# Editing a minibinder against an RBBP9/YdeN family hydrolase

The binder covers a largely nonpolar surface, a stretch of β-sheet flanked by helices, on an RBBP9/YdeN family alpha/beta hydrolase from *Anaerocolumna aminovalerica*. The target sequence may be just one domain of that protein.

Target: MKNTNIYVVHGYTSSSQSEWFPWLKEQVKNIQVKIDIPDMPDSKNPHLETWLNHLRKNALDIDENTIFIGHSLGCVTALRYILEKNIKIKGAILVSGFINENLVNLDIIWDKYN

Starting binder, 84 residues: MKRRYYSLEEVLDEVLENLLPLPEDEKDDLYVFPYPVDEDGDITIVSIKSRNPEAIQKIVLALLLALIEDIDFEEFEELEEEEQ

Predicted structure:
Amino acid sequence: MKNTNIYVVHGYTSSSQSEWFPWLKEQVKNIQVKIDIPDMPDSKNPHLETWLNHLRKNALDIDENTIFIGHSLGCVTALRYILEKNIKIKGAILVSGFINENLVNLDIIWDKYN
Amino acid sequence: MKRRYYSLEEVLDEVLENLLPLPEDEKDDLYVFPYPVDEDGDITIVSIKSRNPEAIQKIVLALLLALIEDIDFEEFEELEEEEQ
Repeated sequence: MKNTNIYVVHGYTSSSQSEWFPWLKEQVKNIQVKIDIPDMPDSKNPHLETWLNHLRKNALDIDENTIFIGHSLGCVTALRYILEKNIKIKGAILVSGFINENLVNLDIIWDKYN
Repeated sequence: MKRRYYSLEEVLDEVLENLLPLPEDEKDDLYVFPYPVDEDGDITIVSIKSRNPEAIQKIVLALLLALIEDIDFEEFEELEEEEQ
């Protein structure tokens, strides 16, 4: 039996209830996997170290059966966490594919996040 | 020719470029970028960039199920080409 666990890392201004996240949980509910979507702190004012610390506390069971799914800033956060853990995982799905004129402020958000 | 393997740092650099908006004159509305990490191929990372939320949902689910079942991501490249 595979012991797959899935962590979904949301992005700027989002939560575990945003986008397609609840839909995804519903699609896999009958598969024997664990899926967890931590609510990252202060997602309207994200800070890398704060978000990484949240993952350190809430994404503890990382192994070769772990899958990360990232969205937007969550992609960066997930990759940095995977690098920090330095543990082989199964893989990651990184979604950064929206185009929105409101993203013109992305450089400002990026500077605050780092 | 097959892509070489990536380090996680290289994938991070590519992902940072993917956070930028697609140009308005870009014709395609879905991009999928597989990144095999290290020569052993033990870690597979796939990046998705799209204007199409429904395509995102379908592709994310398909990729997740493939990772759960250990399906080769070269097969996903072939499936995406057929969809176009």

The binder's first helix lies against target Val76, Leu79 and Leu83. Its second strand pairs with the target strand around Ala92 and Leu94, and its second helix covers target Trp20, Trp23 and Leu24.

All structures and binding outcomes here are predictions, not measurements. Each mutant is made from, and compared with, the baseline: the best design so far, initially the starting binder. Edits always name binder residues.

## Mutant 1

What does Tyr31His + Phe33His + Tyr35Met do?

Predicted affinity is lower. These aromatics, in and just after the binder's first strand, had no stable contacts. Now His33 meets target Glu101 and Leu103, and Met35 reaches target Ile82 and Leu83. However, the first helix loses contacts with target Leu79, Arg80 and Leu83, which may outweigh the gains.

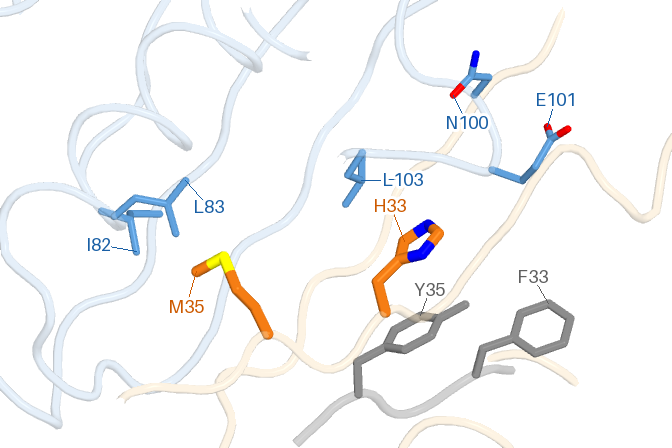
Tyr35Met and Phe33His near target Ile82, Leu83, Glu101 and Leu103, with old side chains gray, new ones orange and target residues blue. Dashes in these pictures mark polar contacts in a single prediction; a bond that most other predictions lack is treated as absent in the text.

## Mutant 2

How does Glu9Met + Leu16Phe + Leu65Ile fare?

It is predicted to be deleterious. In the first helix, Met9 gives up target Leu83, and Phe16 gives up target Val76 and Trp110. The binder moves, so perhaps the rigid ring fits poorly where leucine sat. Position 65, in the second helix, still just grazes target Ile31.

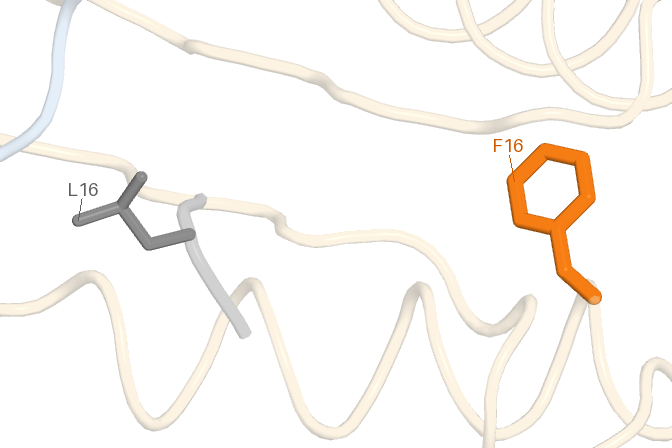
Leu16Phe, with the old binder overlaid on the new pose and no target residue near enough to draw.

## Mutant 3

What follows from Leu19Val + Ile48Thr + Leu67Trp?

Predicted affinity falls. Thr48 keeps the strand pairing, and in the second helix the large Trp67 spreads across target Lys90 through Ile93, though without leucine's backbone hydrogen bond. Val19 loses leucine's light touch on target Ser72, Val76 and Ser96. The binder repositions and first-helix contacts with target Leu79 and Leu83 disappear, a plausible cost.

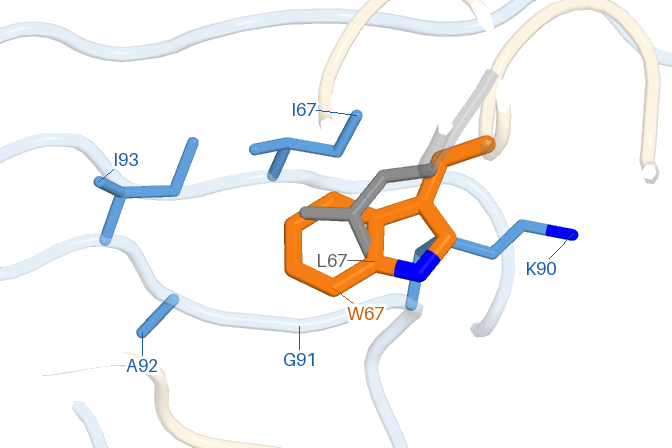
Leu67Trp beside target Ile67 and Lys90 through Ile93.

## Mutant 4

Where does Glu9Tyr + Ile43Leu + Ile68Leu leave the design?

Predicted affinity is much lower. Leu43, in the loop before the pairing strand, trades target Lys88 for Ile82 and Gly91. Leu68, in the second helix, settles more firmly against target Thr4, Val33 and Ile67. But Tyr9 leaves target Leu83, and binder Leu8, Val11 and Leu12 lose hydrophobic contacts as the binder moves, probably the greater effect.

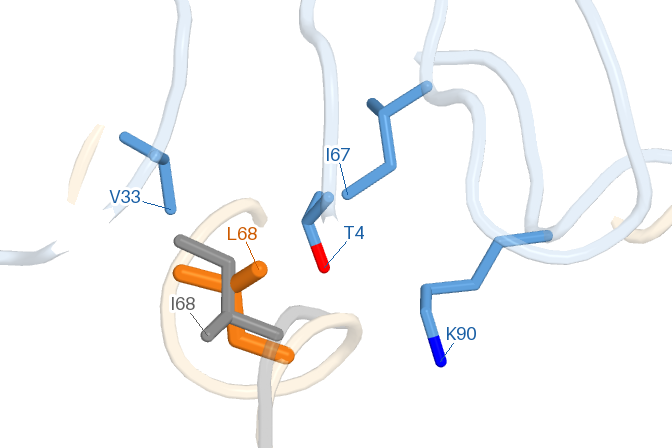
Ile68Leu among target Thr4, Val33, Ile67 and Lys90.

## Mutant 5

What is the effect of Leu19Glu + Gln57Phe + Leu63Phe?

The combination is predicted to be strongly deleterious. Both new rings in the second helix keep the old partners: target Trp20 and Trp23 for Phe57, and target Ile93 for Phe63. Glu19 makes no lasting contact, and the first helix slips from target Leu79 and Leu83. A charge may suit that greasy neighborhood poorly, though no edit is isolated.

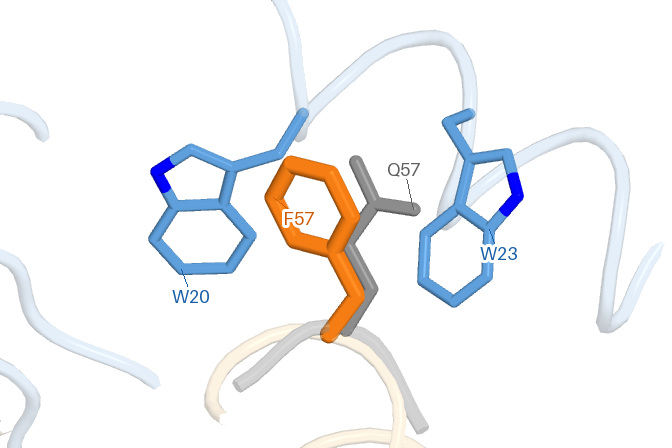
Gln57Phe beside target Trp20 and Trp23.

## Mutant 6

What happens with Glu24Tyr + Ile48Val + Glu69Met?

It is predicted to be neutral, so the baseline stays. Val48, β-branched and nonpolar like isoleucine, preserves the backbone hydrogen bonds to target Leu94 and Ser96 and the contact with Val95. Loop position 24 stays off the target, and position 69 in the second helix loses only a glancing contact with target Lys2.

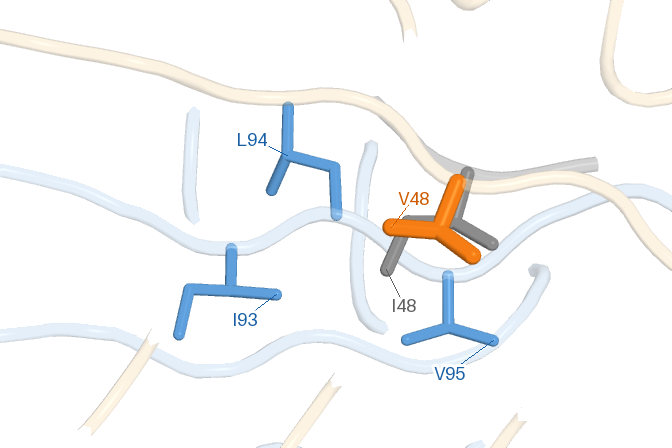
Ile48Val alongside target Ile93, Leu94 and Val95.

## Mutant 7

How does Leu19Phe + Gln57Arg + Glu69Ser compare?

Predicted affinity is lower. Arg57 still lies on target Trp20 and Trp23, while Phe19 and Ser69 lose their predecessors' faint contacts. Binder Leu16 also leaves target Trp110, and binder Thr44 loses its backbone hydrogen bond to target Lys90. With valine, glutamate and phenylalanine all disengaging, leucine seems the better fit at 19.

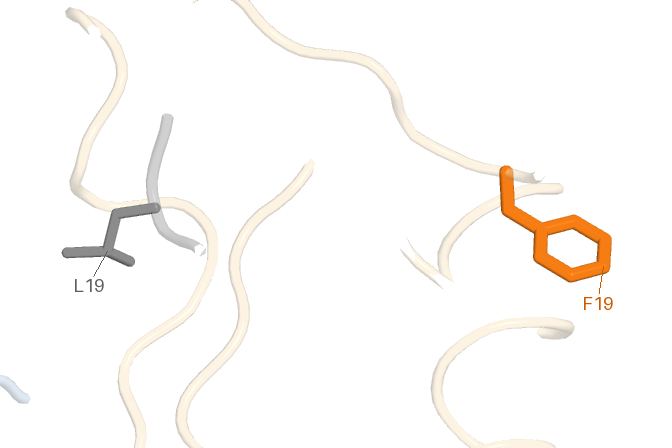
Leu19Phe, with the old binder overlaid on the new pose and no target residue close enough to show.

## Mutant 8

What comes of Leu8Tyr + Ile43Val + Leu61Glu?

Predicted affinity drops sharply. Tyr8 loses target Ile82 and Leu83, and its first-helix neighbors lose contacts as the binder moves. The shorter Val43 only skims the target loop that isoleucine rested on. Glu61, in the second helix, keeps target Trp23 but not Gln27. Weakening three sites together probably explains the size of the drop.

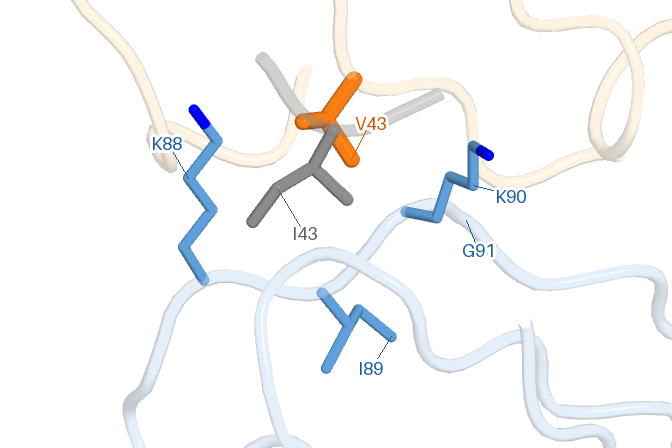
Ile43Val near target Lys88 through Gly91.

## Mutant 9

How does Glu9Ile + Val11Met + Ser50Val turn out?

This mutant is predicted to be highly deleterious. Ile9 and Met11 lose target Leu83 and Leu79, respectively, in a displaced pose. Val50, in the pairing strand, no longer brushes target Phe98. All three nonpolar or aromatic replacements for Glu9 have lost its contact, suggesting that hydrophobicity alone does not secure this helix.

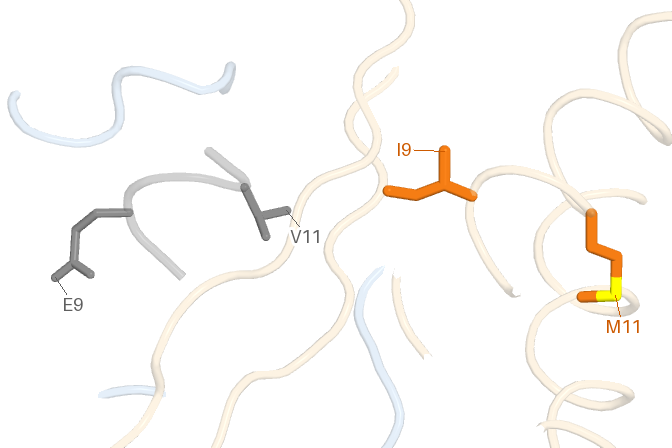
Val11Met and Glu9Ile, with the old binder overlaid on the new pose and no target residue within drawing range.

## Mutant 10

What does Arg51Lys + Leu61Glu + Leu64Asn do?

Predicted affinity is far lower, and no reliable bound arrangement emerges. In the baseline, loop residue Arg51 only grazes target Ile99, but Leu61 covers target Trp23 and Gln27, and Leu64 nestles among target Ile6, Leu24, Ile67 and Ile69. Burying polar groups there would cost them their water without offering good partners, a likely explanation.

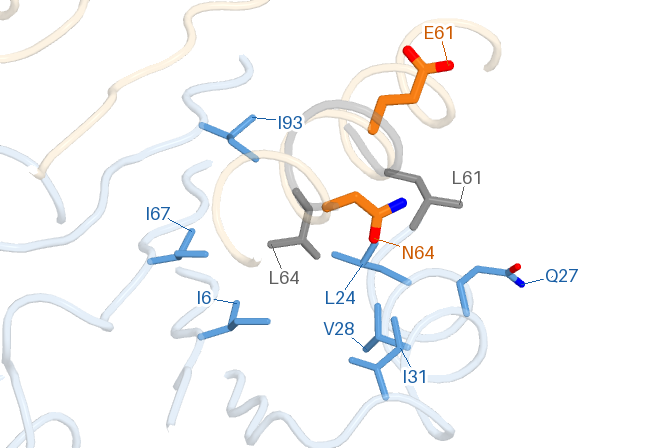
Leu64Asn and Leu61Glu overlaid on the earlier pose, near target Ile6, Leu24, Gln27 and Ile67.

## Mutant 11

What results from Ile45Leu + Val46Ile + Asp70Gln?

The set is predicted to be deleterious. In the pairing strand, Leu45 swaps target Leu94 for Leu79, while Ile46 keeps its backbone bonds and adds target Ile93. Uncharged Gln70, after the second helix, forfeits the salt bridge to target Lys90. That loss may contribute, as may a movement that costs first-helix contacts.

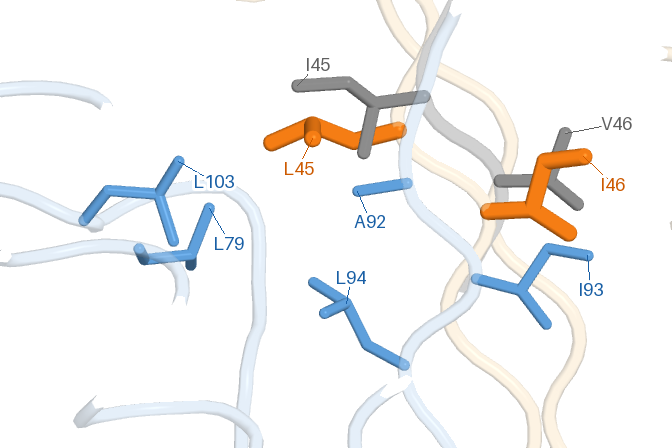
Val46Ile and Ile45Leu with target Leu79, Ala92, Ile93 and Leu94.

## Mutant 12

How does Ile48Lys + Leu64Ile + Ile68Leu fare?

Predicted affinity is much lower. Lys48 loses both the strand pairing and target Val95, plausibly because a charge is unwelcome on this nonpolar sheet. Ile64 loses target Ile67, while Leu68 firms up against target Thr4 and Val33. The binder settles differently, with its Tyr31 now pairing with target Leu94 and its Asp42 parted from target Lys88.

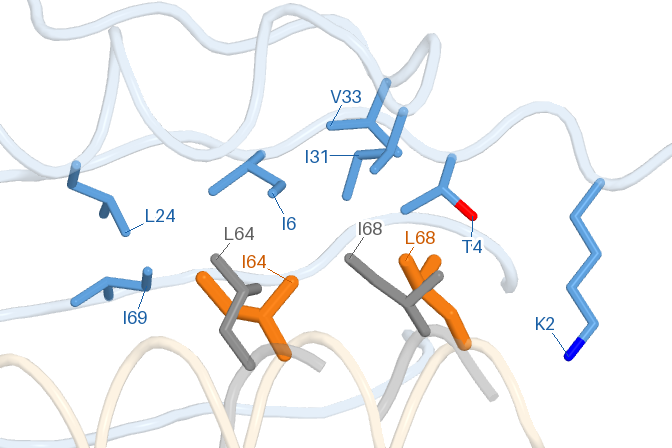
Leu64Ile and Ile68Leu near target Thr4, Ile6, Leu24, Val33 and Ile69.

## Mutant 13

What is the effect of Leu12Ile + Leu20Lys + Leu67Ile?

Predicted affinity is higher, and this becomes the baseline. In the first helix, Ile12 keeps target Leu79 and Arg80 but drops Val76. Lys20, in the following loop, newly brushes target Gly97 and Leu106. Binder Ile67 keeps target Ile67 and Ile93, and rests against Lys90 instead of hydrogen bonding to it. Binder Ile48 loses target Val95. These mixed changes do not clearly explain the gain.

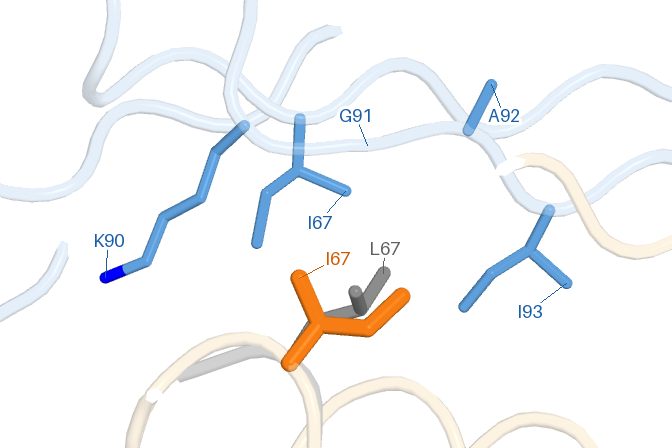
Leu67Ile beside target Ile67, Lys90 and Ile93.

## Mutant 14

What happens with Phe33His + Val37Leu + Gln57Lys?

It is predicted to be beneficial, and all three edits join the baseline. His33 and loop residue Leu37 make no stable contact, while binder Ile48 regains target Val95. Lys57 lies on target Trp20 and Trp23, where a cation could interact favorably with the rings. Yet arginine there accompanied lower predicted affinity, as did His33 earlier, so no single edit earns the credit.

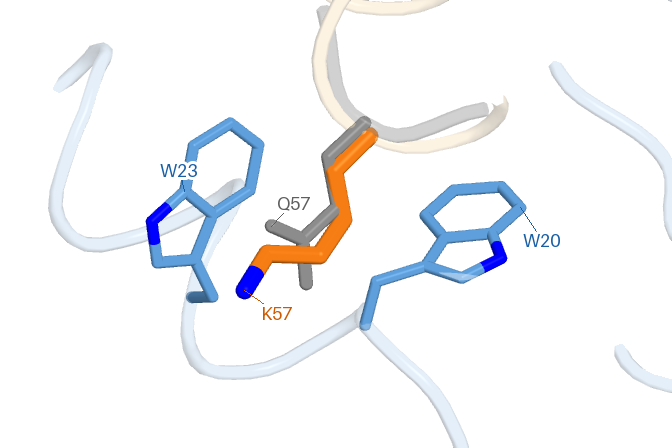
Gln57Lys beside target Trp20 and Trp23.

## Mutant 15

How does Leu8Gln + Leu22Ile + Val60Ile compare?

Predicted affinity declines. In the second helix, the larger Ile60 adds target Leu24 and Val95 to Trp20, while loop position 22 merely trades one faint contact for another. Polar Gln8 loses target Ile82 and Leu83, as tyrosine did, and binder residues 42 and 43 lose their hold on target Lys88. These losses apparently outweigh the extra packing.

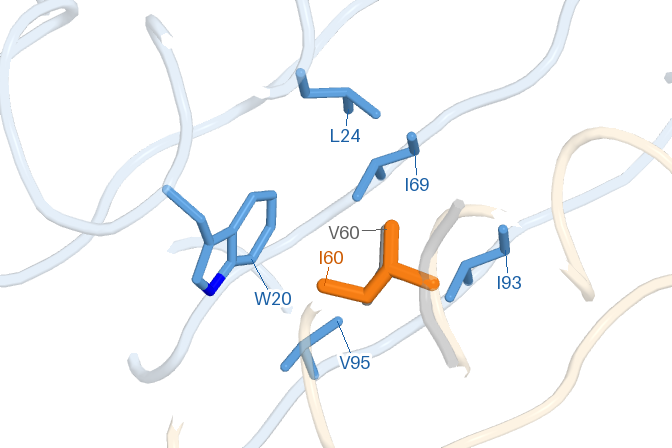
Val60Ile among target Trp20, Leu24, Ile69, Ile93 and Val95.

## Mutant 16

What follows from Pro21Asn + Ile48Phe + Ser50Thr?

The edits are predicted to be strongly deleterious. Phe48 keeps isoleucine's contacts, but Thr50 loses the backbone bond that serine makes to target Ser96 in this baseline. Loop residue Asn21 no longer grazes target Phe98, and binder Asn18 and Leu19 leave target Ser96 and Ser72. Added bulk in the strand, or a loop loosened without proline, could be responsible.

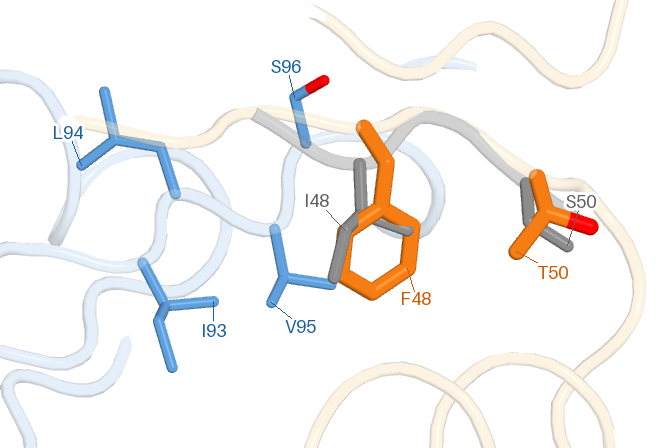
Ile48Phe and Ser50Thr along target Ile93 through Ser96.

## Mutant 17

What does Asn18Tyr + Glu24Ile + Leu61Val do?

Predicted affinity is far lower. Val61 still meets target Trp23 and Gln27, and Ile24 stays clear of the target. Tyr18 loses the backbone hydrogen bond to target Ser96, and the binder moves, taking Leu8 and Val11 off their partners. The small asparagine may help seat the first helix.

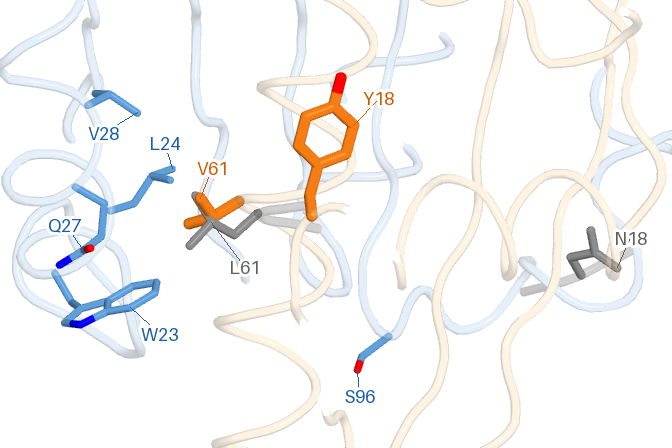
Leu61Val and Asn18Tyr with target Trp23, Leu24, Gln27 and Ser96.

## What this target wants

The best design is mutant 14, which carries Leu12Ile + Leu20Lys + Phe33His + Val37Leu + Gln57Lys + Leu67Ile. Its interface is modelled with confidence, and its predicted affinity is higher than the starting binder's.

Final binder: MKRRYYSLEEVIDEVLENLKPLPEDEKDDLYVHPYPLDEDGDITIVSIKSRNPEAIKKIVLALLLAIIEDIDFEEFEELEEEEQ

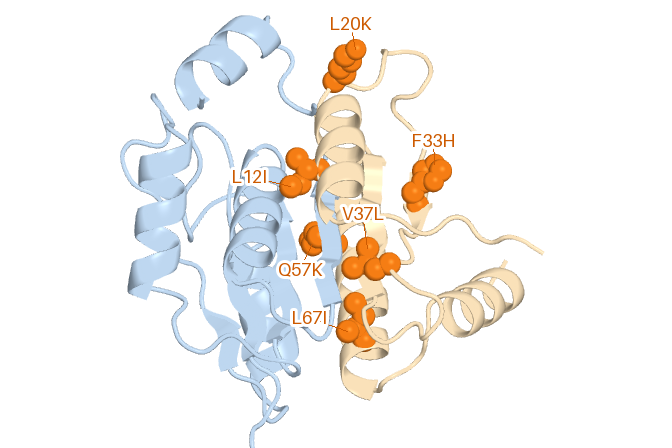
The final complex, with the target pale blue, the binder pale orange and side chains that differ from the start as orange spheres.

Because edits always came in threes, preferences at single positions are inferences. In the binder's first helix, the predictions favor aliphatic side chains at 8, 11, 12, 15, 16 and 19 over the target surface from Ser72 to Leu83 and Trp110, with Glu9 and Asn18 retained. Contacts with target Leu79 and Leu83 are the ones that repeatedly vanish as predicted affinity falls.

Along the pairing strand, they favor intact backbone hydrogen bonds from binder positions 44, 46, 48 and 50, with isoleucine at 43, isoleucine or valine at 48 and serine at 50. In the second helix, they favor leucine at 61 and 64, isoleucine at 67 and lysine at 57 over the target's tryptophans. Binder Asp42 and Asp70 supply salt bridges to target Lys88 and Lys90.

The predictions disfavor polar or charged groups at binder positions 8, 48, 61 and 64, aromatic rings in the first helix, and extra local contacts that come at the price of unseating that helix.